Substitutions in a minibinder against an HPt domain-containing protein

The target is an HPt domain-containing protein from Symbiodiniaceae.

Target sequence, possibly one domain of the protein: MPDPGQCEPALRHMDWTRAMGNHQREEQLRAFLAEYPADLRRKVQEMEQALLNKDFNRLQEAAQQVMGSSSFVAAMQLHDLAMQLEEAIDLETGSIPEKTQKVVEEAQELEKELIQAGFVHKDEPSRSQSNSKACCNVS

Starting binder sequence: MKIEVYIFENASGDIYALIKKEPYILTFKMDKDGNIYEVNSNSEKFAELFVELAKEELKKAKTYKEYRKVLKETFEKVLEKLQ

This is the structural model for those sequences.
């Protein structure tokens, strides 16, 4: 292990290096990550509603959307779980409530990790707000 | 190797797309009016052809399945034209 100088964040639920390869610039990935957890929560709520209504077409569509966006950020465990759910619906192999729950739990862990790592910001531009130059009153 | 198509729609309705199949990778964003922006690729010619061919069909798409279909078919068309 001769490469101790890597500056990648220590994330358990996404592969930073792989995600960086998809975006080419850290700025792009960070902008995406600022919005991604809220979108993920919304999609998961759609999955839960679809399951309650036994609307397996909607459930499959939500799983496809989770699978797509998780690949964008290289959240590979979430991606694999969403894919397994989609396949179970398509092949009618059962365990759909259990597989849905696994997607929900992984999405929640990913959301927590991204918030704790500081990727999610409310309404503060991080760079502009940390500028040490005080805005002088020009009146 | 299959064409991988991944789409993310943010809360503002902007669509972020990632499409890849060796040796090509392409990302872009599209706003609610259908304007494509922030196009990144390992092949500038590939990206230009892709956007040109996908542009009008993407404006017609409304669902995740429709967007995915347009992106996949457009990728295949660009591969054929670059042959």
């Amino acid at each position: 292990m001769p490469d101790p100088g890597q500056c990648e964040p220590a994330l358990r639920h996404m592969d930073w290096t792989r995600a960086m390869g998809n975006h080419q610039r850290e700025e792009q990935l960070r902008a995406f990550l600022a919005e991604y957890p809220a979108d993920l929560r919304r999609k998961v709520q759609e999955m839960e509603q679809a399951l309650l209504n036994k609307d397996f077409n909607r459930l499959q569509e939500a799983a496809q959307q989770v699978m797509g966006s998780s690949s964008f950020v290289a959240a590979m465990q979430l991606h694999d779980l969403a894919m397994q759910l989609e396949e179970a619906i398509d092949l009618e192999t059962g365990s759909i409530p259990e597989k849905t729950q696994k997607v929900v739990e992984e999405a929640q862990e990913l959301e927590k990790e991204l918030i704790q790592a500081g990727f999610v910001h409310k309404d503060e531009p991080s760079r502009s707000q940390s500028n040490s130059k005080a805005c002088c009153n020009v009146s | 190797m299959k064409i991988e198509v991944y789409i993310f729609e943010n809360a503002s309705g902007d669509i972020y797309a990632l499409i890849k199949k060796e040796p090509y990778i392409l990302t872009f964003k599209m706003d609610k009016d259908g304007n494509i922006y922030e196009v990144n690729s390992n092949s500038e010619k590939f990206a230009e052809l892709f956007v040109e061919l996908a542009k009008e069909e993407l404006k017609k798409a409304k669902t995740y399945k429709e967007y995915r279909k347009v992106l996949k078919e457009t990728f295949e068309k660009v591969l054929e034209k670059l042959q």

All structures and changes in binding described here come from computation, and none from laboratory measurement.

The first mutant carries T27I, on the binder's third strand, and is predicted to bind far better than the starting design. With threonine, the binder cannot be placed reliably on the target. With isoleucine, residue 27 rests against target N22, H23 and F72. Exchanging a hydroxyl for hydrocarbon plausibly gives the ring of F72 a more suitable neighbour. This mutant becomes the running best.

Predicted affinity for the L18Q mutant goes down sharply. Binder L18, on the second strand, lies against target N22 and F72, and with glutamine there the complex no longer has a dependable arrangement. A polar amide seems a poor substitute for leucine on this patch, and L18 stays.

With I25V/Y64F, the binder may well hold the target more avidly, according to the prediction. On the third strand, I25 rested on target N22, whereas the smaller valine only grazes G21, N22 and Q24. On the second helix, Y64 had no consistent partner, whereas phenylalanine meets target Q65. Hydrogen bonds also appear from the binder's A11 backbone to target D39 and from binder N40 to target Q28, while binder F8 leaves target G68. Neither substitution can be credited alone, and both enter the running best.

Against the running best, F8S is computed to be far worse. On the binder's first strand, F8 spans target F32, Q65, S69 and F72. Serine retains only S69 and adds a hydrogen bond to target K43, while binder E9 loses its backbone hydrogen bond to Q65. One polar contact apparently cannot replace a ring seated against two other aromatic rings, so F8 is retained.

Predicted affinity for the V25N mutant falls steeply. Where valine skimmed the target, asparagine forms hydrogen bonds to the backbone of target G21 and to Q24. These may fail to repay the cost of drawing an amide out of water, although the contacts alone do not explain so large a loss. V25 stays.

With I7E, the binder is expected to bind much as before. This first-strand residue lies at the fringe of target Q64, Q65 and G68, and glutamate adds only a faint contact with F72. The hydrogen bond from the binder's A11 backbone to target D39 disappears. The charge may be tolerated because it is scarcely engaged with the target. The substitution is not adopted.

The N42D mutant is predicted to be worse than the running best. Both asparagine and aspartate, in this binder loop, only brush target Q24. Since the two are nearly alike in shape, the new negative charge is a possible cause, but no contact accounts for the result. N42 is kept.

Predicted affinity for the I27S/F64R mutant drops a long way. Serine 27 gives up target H23 and F72 and hardly reaches N22. Arginine 64 trades the phenylalanine's contact with target Q65 for packing against target Q64 and a hydrogen bond to its backbone. Loss of the isoleucine would fit the earlier poor showing of threonine, but the arginine may share the responsibility. Neither is carried forward.

With E9D, the modelled binder holds the target about as well as before. On the first strand, E9 makes backbone hydrogen bonds to target K43 and Q65; aspartate keeps the latter and forms a salt bridge with K43. Binder Y6 gains contacts with target M67 and H79, binder F8 regains target G68, and binder K20 is no longer close to the like charge of target R18. These seemingly favorable changes bring no clear benefit, and E9 remains.

Compared with the running best, V25T is computed to be roughly equivalent. Threonine settles against target N22, which valine only grazed, while the hydrogen bonds from binder A11 and N40 to target D39 and Q28 are lost. Threonine shares the beta-branched shape of valine and isoleucine, which asparagine lacks, so a shape suited to a strand may matter more here than polarity. Valine is retained.

Predicted affinity for the Y6S mutant goes up. The first-strand tyrosine lay against target G68 and S71; serine keeps the G68 contact and forms a hydrogen bond with S71. A small side chain may fit more comfortably against this target helix. The gain comes despite the loss of the same A11 and N40 hydrogen bonds, suggesting that they are dispensable. Y6S joins the running best.

With I7L, the binder is predicted to bind more avidly. Leucine, like isoleucine before it, has only glancing contact with target Q64 and G68, so the contacts do not explain the improvement. The substitution is carried into the running best.

Set against the running best, A11Q/L18F is modelled as far worse. Loop residue 11 still lies against target R42, and residue 18 still meets target N22, S71 and F72. Both side chains grow without finding new partners, so crowding is conceivable, but the contacts single out neither. A11 and L18 stay.

Predicted affinity for the L7S mutant is greatly reduced. Serine remains at the margin of target Q64 and G68 and just reaches F72, while binder N42 loses its packing against target Q24. Because glutamate was tolerated here in an earlier design, polarity alone is an unlikely cause; a longer side chain may help support the binder's own structure. L7 is kept.

With I27K, the binder is expected to bind less avidly. Of isoleucine's target partners N22, H23 and F72, lysine keeps only H23. Binder L18 also loses target S71, binder N40 its hydrogen bond to the H23 backbone, and binder N42 its packing against target Q24. A flexible, charged side chain appears to loosen the whole patch, and I27 remains.

Relative to the running best, F8E is predicted to be far worse. Glutamate keeps target S69 and F72 but gives up F32 and G68, and its salt bridge with target K43 comes with an approach to the negative charge of target D39. Binder S6 gains contact with F72, but binder E9 loses its backbone hydrogen bonds and binder I27 leaves target N22. As with serine, a polar link to K43 seems unable to compensate for the missing ring, and F8 stays.

The best design overall carries Y6S/I7L/I25V/T27I/Y64F. It is predicted to bind far better than the starting design, with a confidently modelled interface.

Final binder sequence: MKIEVSLFENASGDIYALIKKEPYVLIFKMDKDGNIYEVNSNSEKFAELFVELAKEELKKAKTFKEYRKVLKETFEKVLEKLQ

The substitutions can be seen in their structural settings, in the order described.

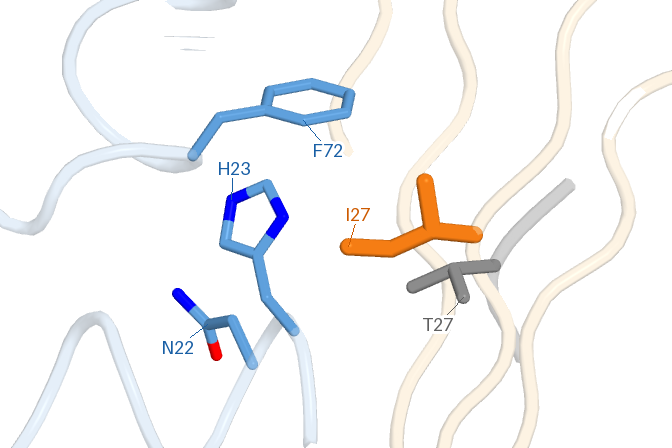
T27I beside target N22, H23 and F72, with the old side chain gray, the new one orange and target residues blue. The close-ups each come from a single predicted structure, whose polar contacts are dashed; some don't hold up in repeat predictions, and the text doesn't count them.



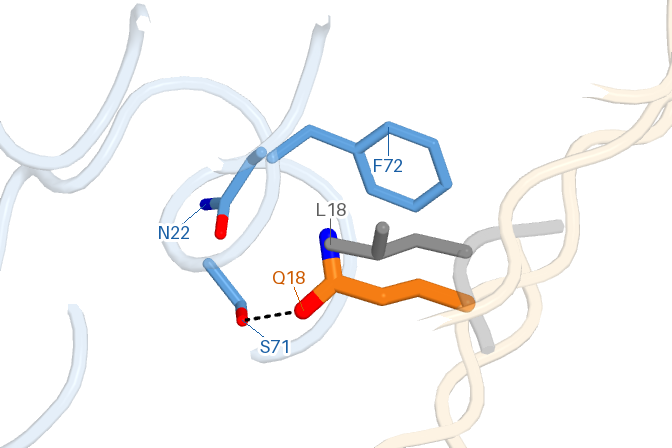
L18Q with target N22, S71 and F72.



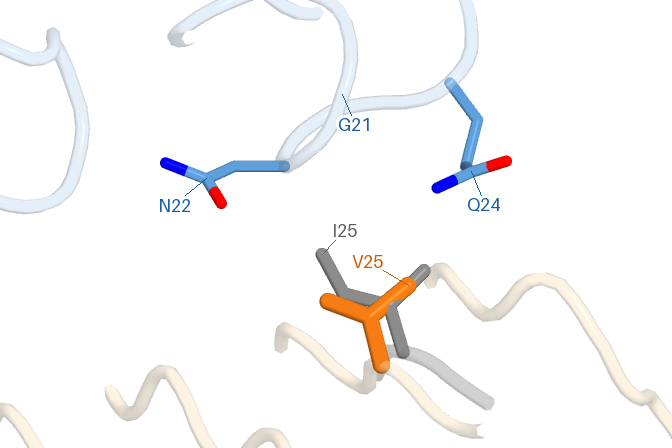
I25V with target G21, N22 and Q24.



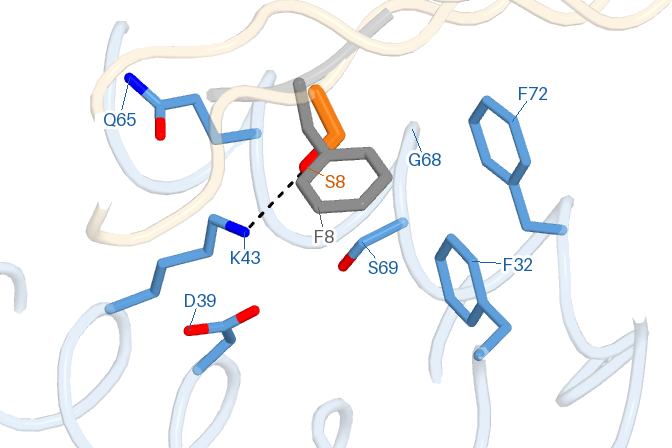
F8S among target residues including F32, K43, S69 and F72.



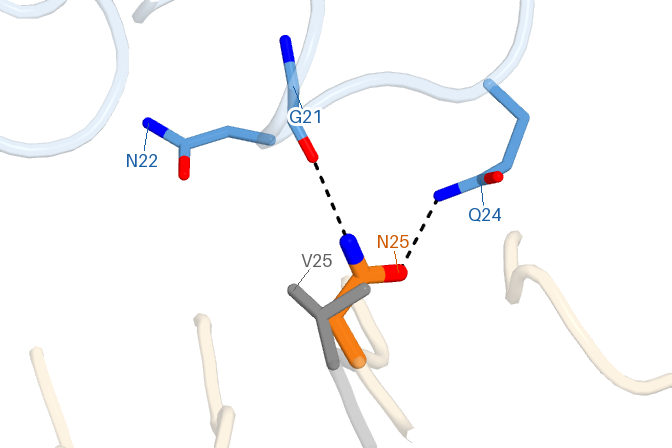
V25N with target G21, N22 and Q24.



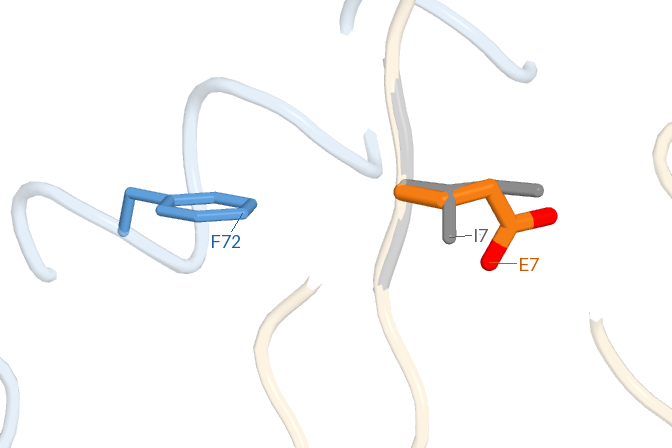
I7E with target F72.



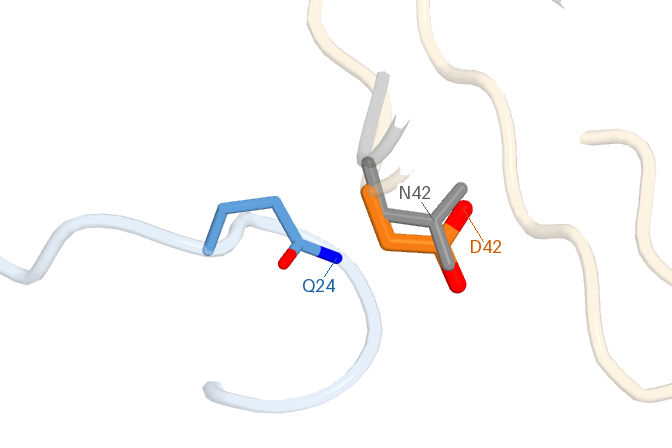
N42D with target Q24.



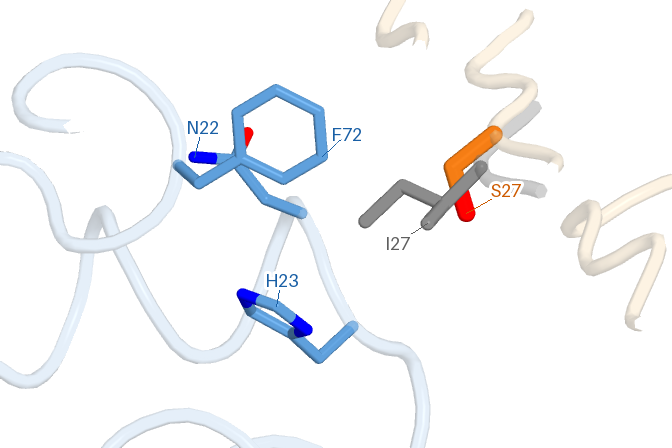
I27S with target N22, H23 and F72.



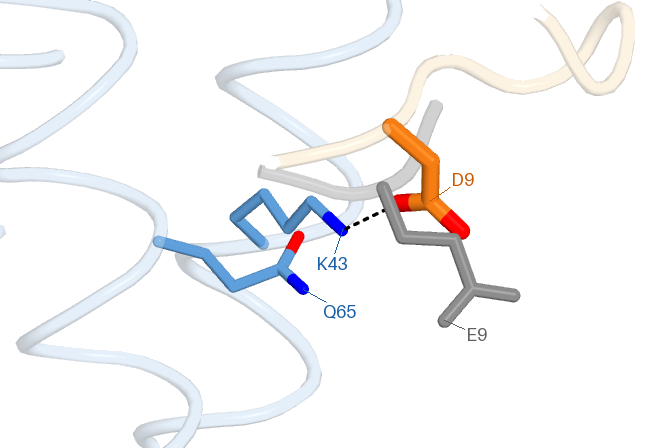
E9D with target K43 and Q65.



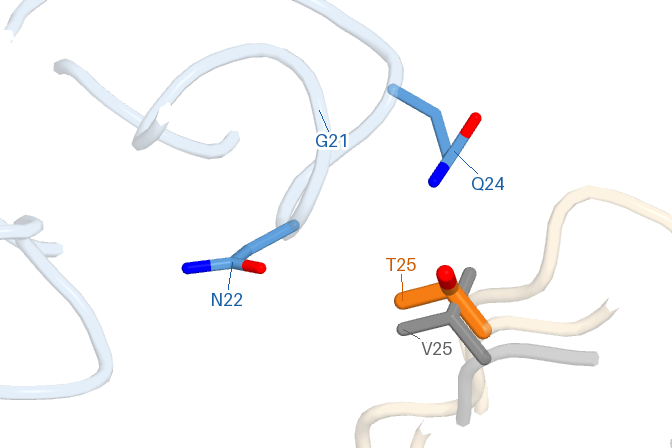
V25T with target G21, N22 and Q24.



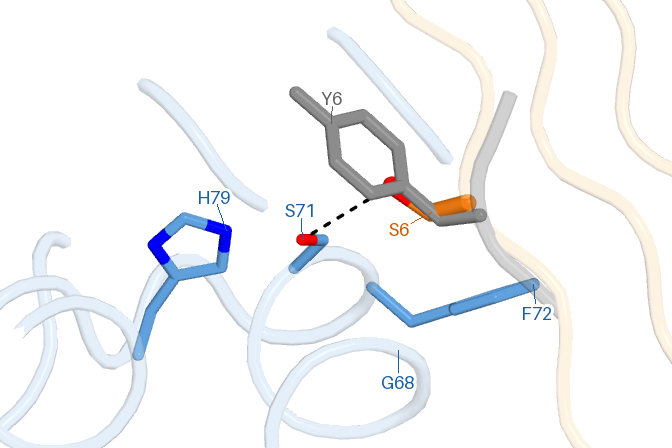
Y6S with target G68, S71, F72 and H79.



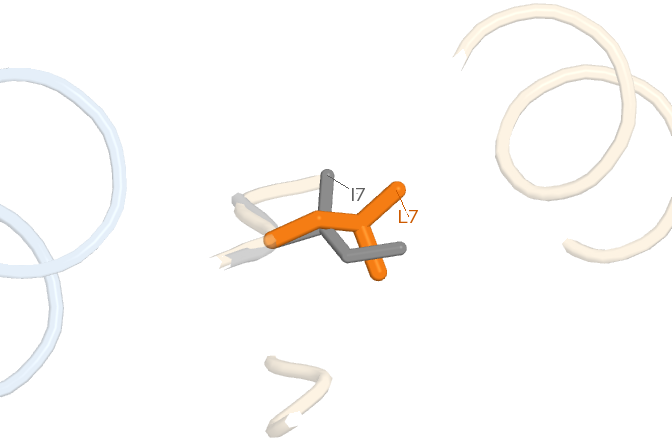
I7L, with no target residue near enough to be drawn.



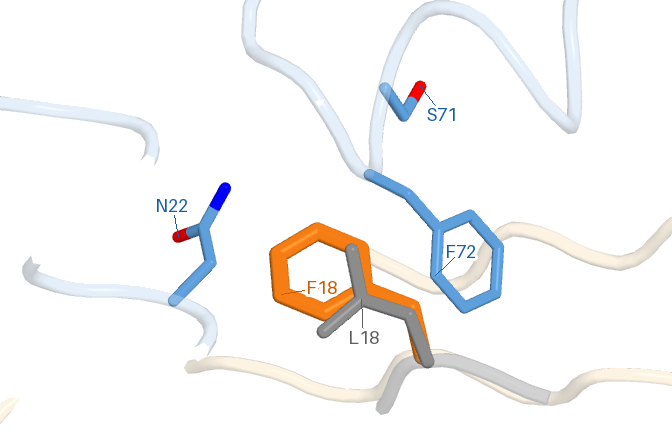
L18F with target N22, S71 and F72.



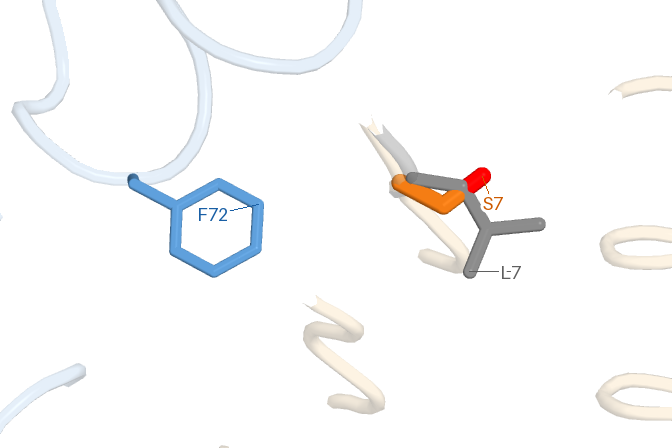
L7S with target F72.



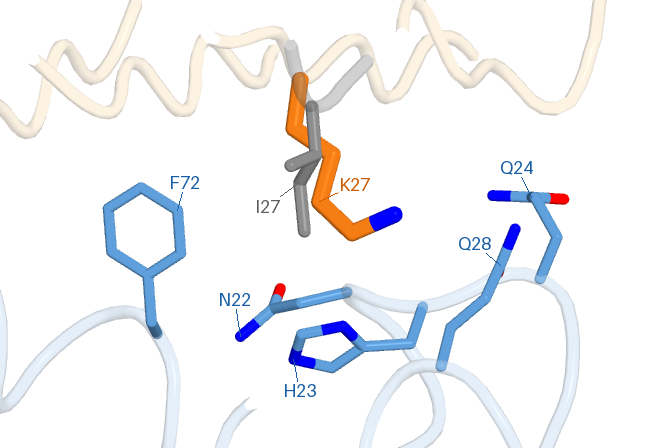
I27K with target N22, H23, Q24, Q28 and F72.



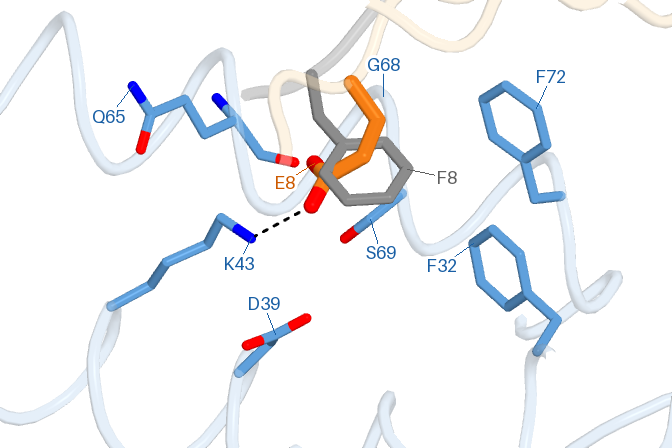
F8E among target residues including F32, D39, K43 and F72.



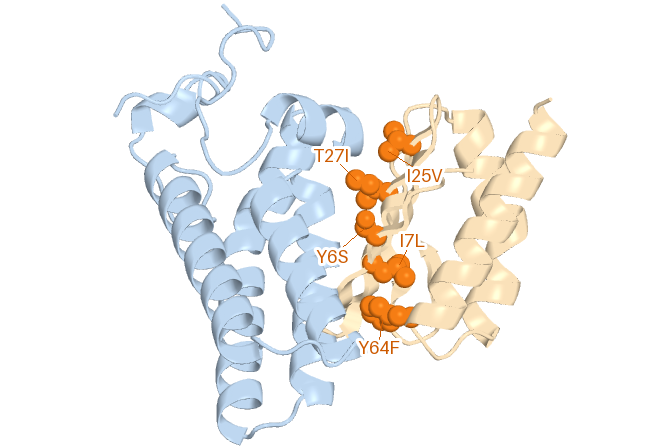
The whole final complex, with the target pale blue, the binder pale orange and side chains that differ from the start as orange spheres.

For this target, the predictions favor nonpolar binder side chains gathered around target F72: an aromatic ring at position 8 that also reaches target F32, leucine at 18 and isoleucine at 27. Binder Y16 shares this surface but is untested. Around it, they favor a small hydrogen-bonding residue at 6, leucine at 7, a beta-branched residue at 25 and asparagine over aspartate at 42; phenylalanine at 64 is supported only together with valine at 25. They disfavor polar or charged replacements at 8, 18 and 27, asparagine at 25, serine at 7 and the joint enlargement of 11 and 18. An added hydrogen bond or salt bridge is, by itself, a poor guide to predicted affinity, especially when it costs nonpolar packing.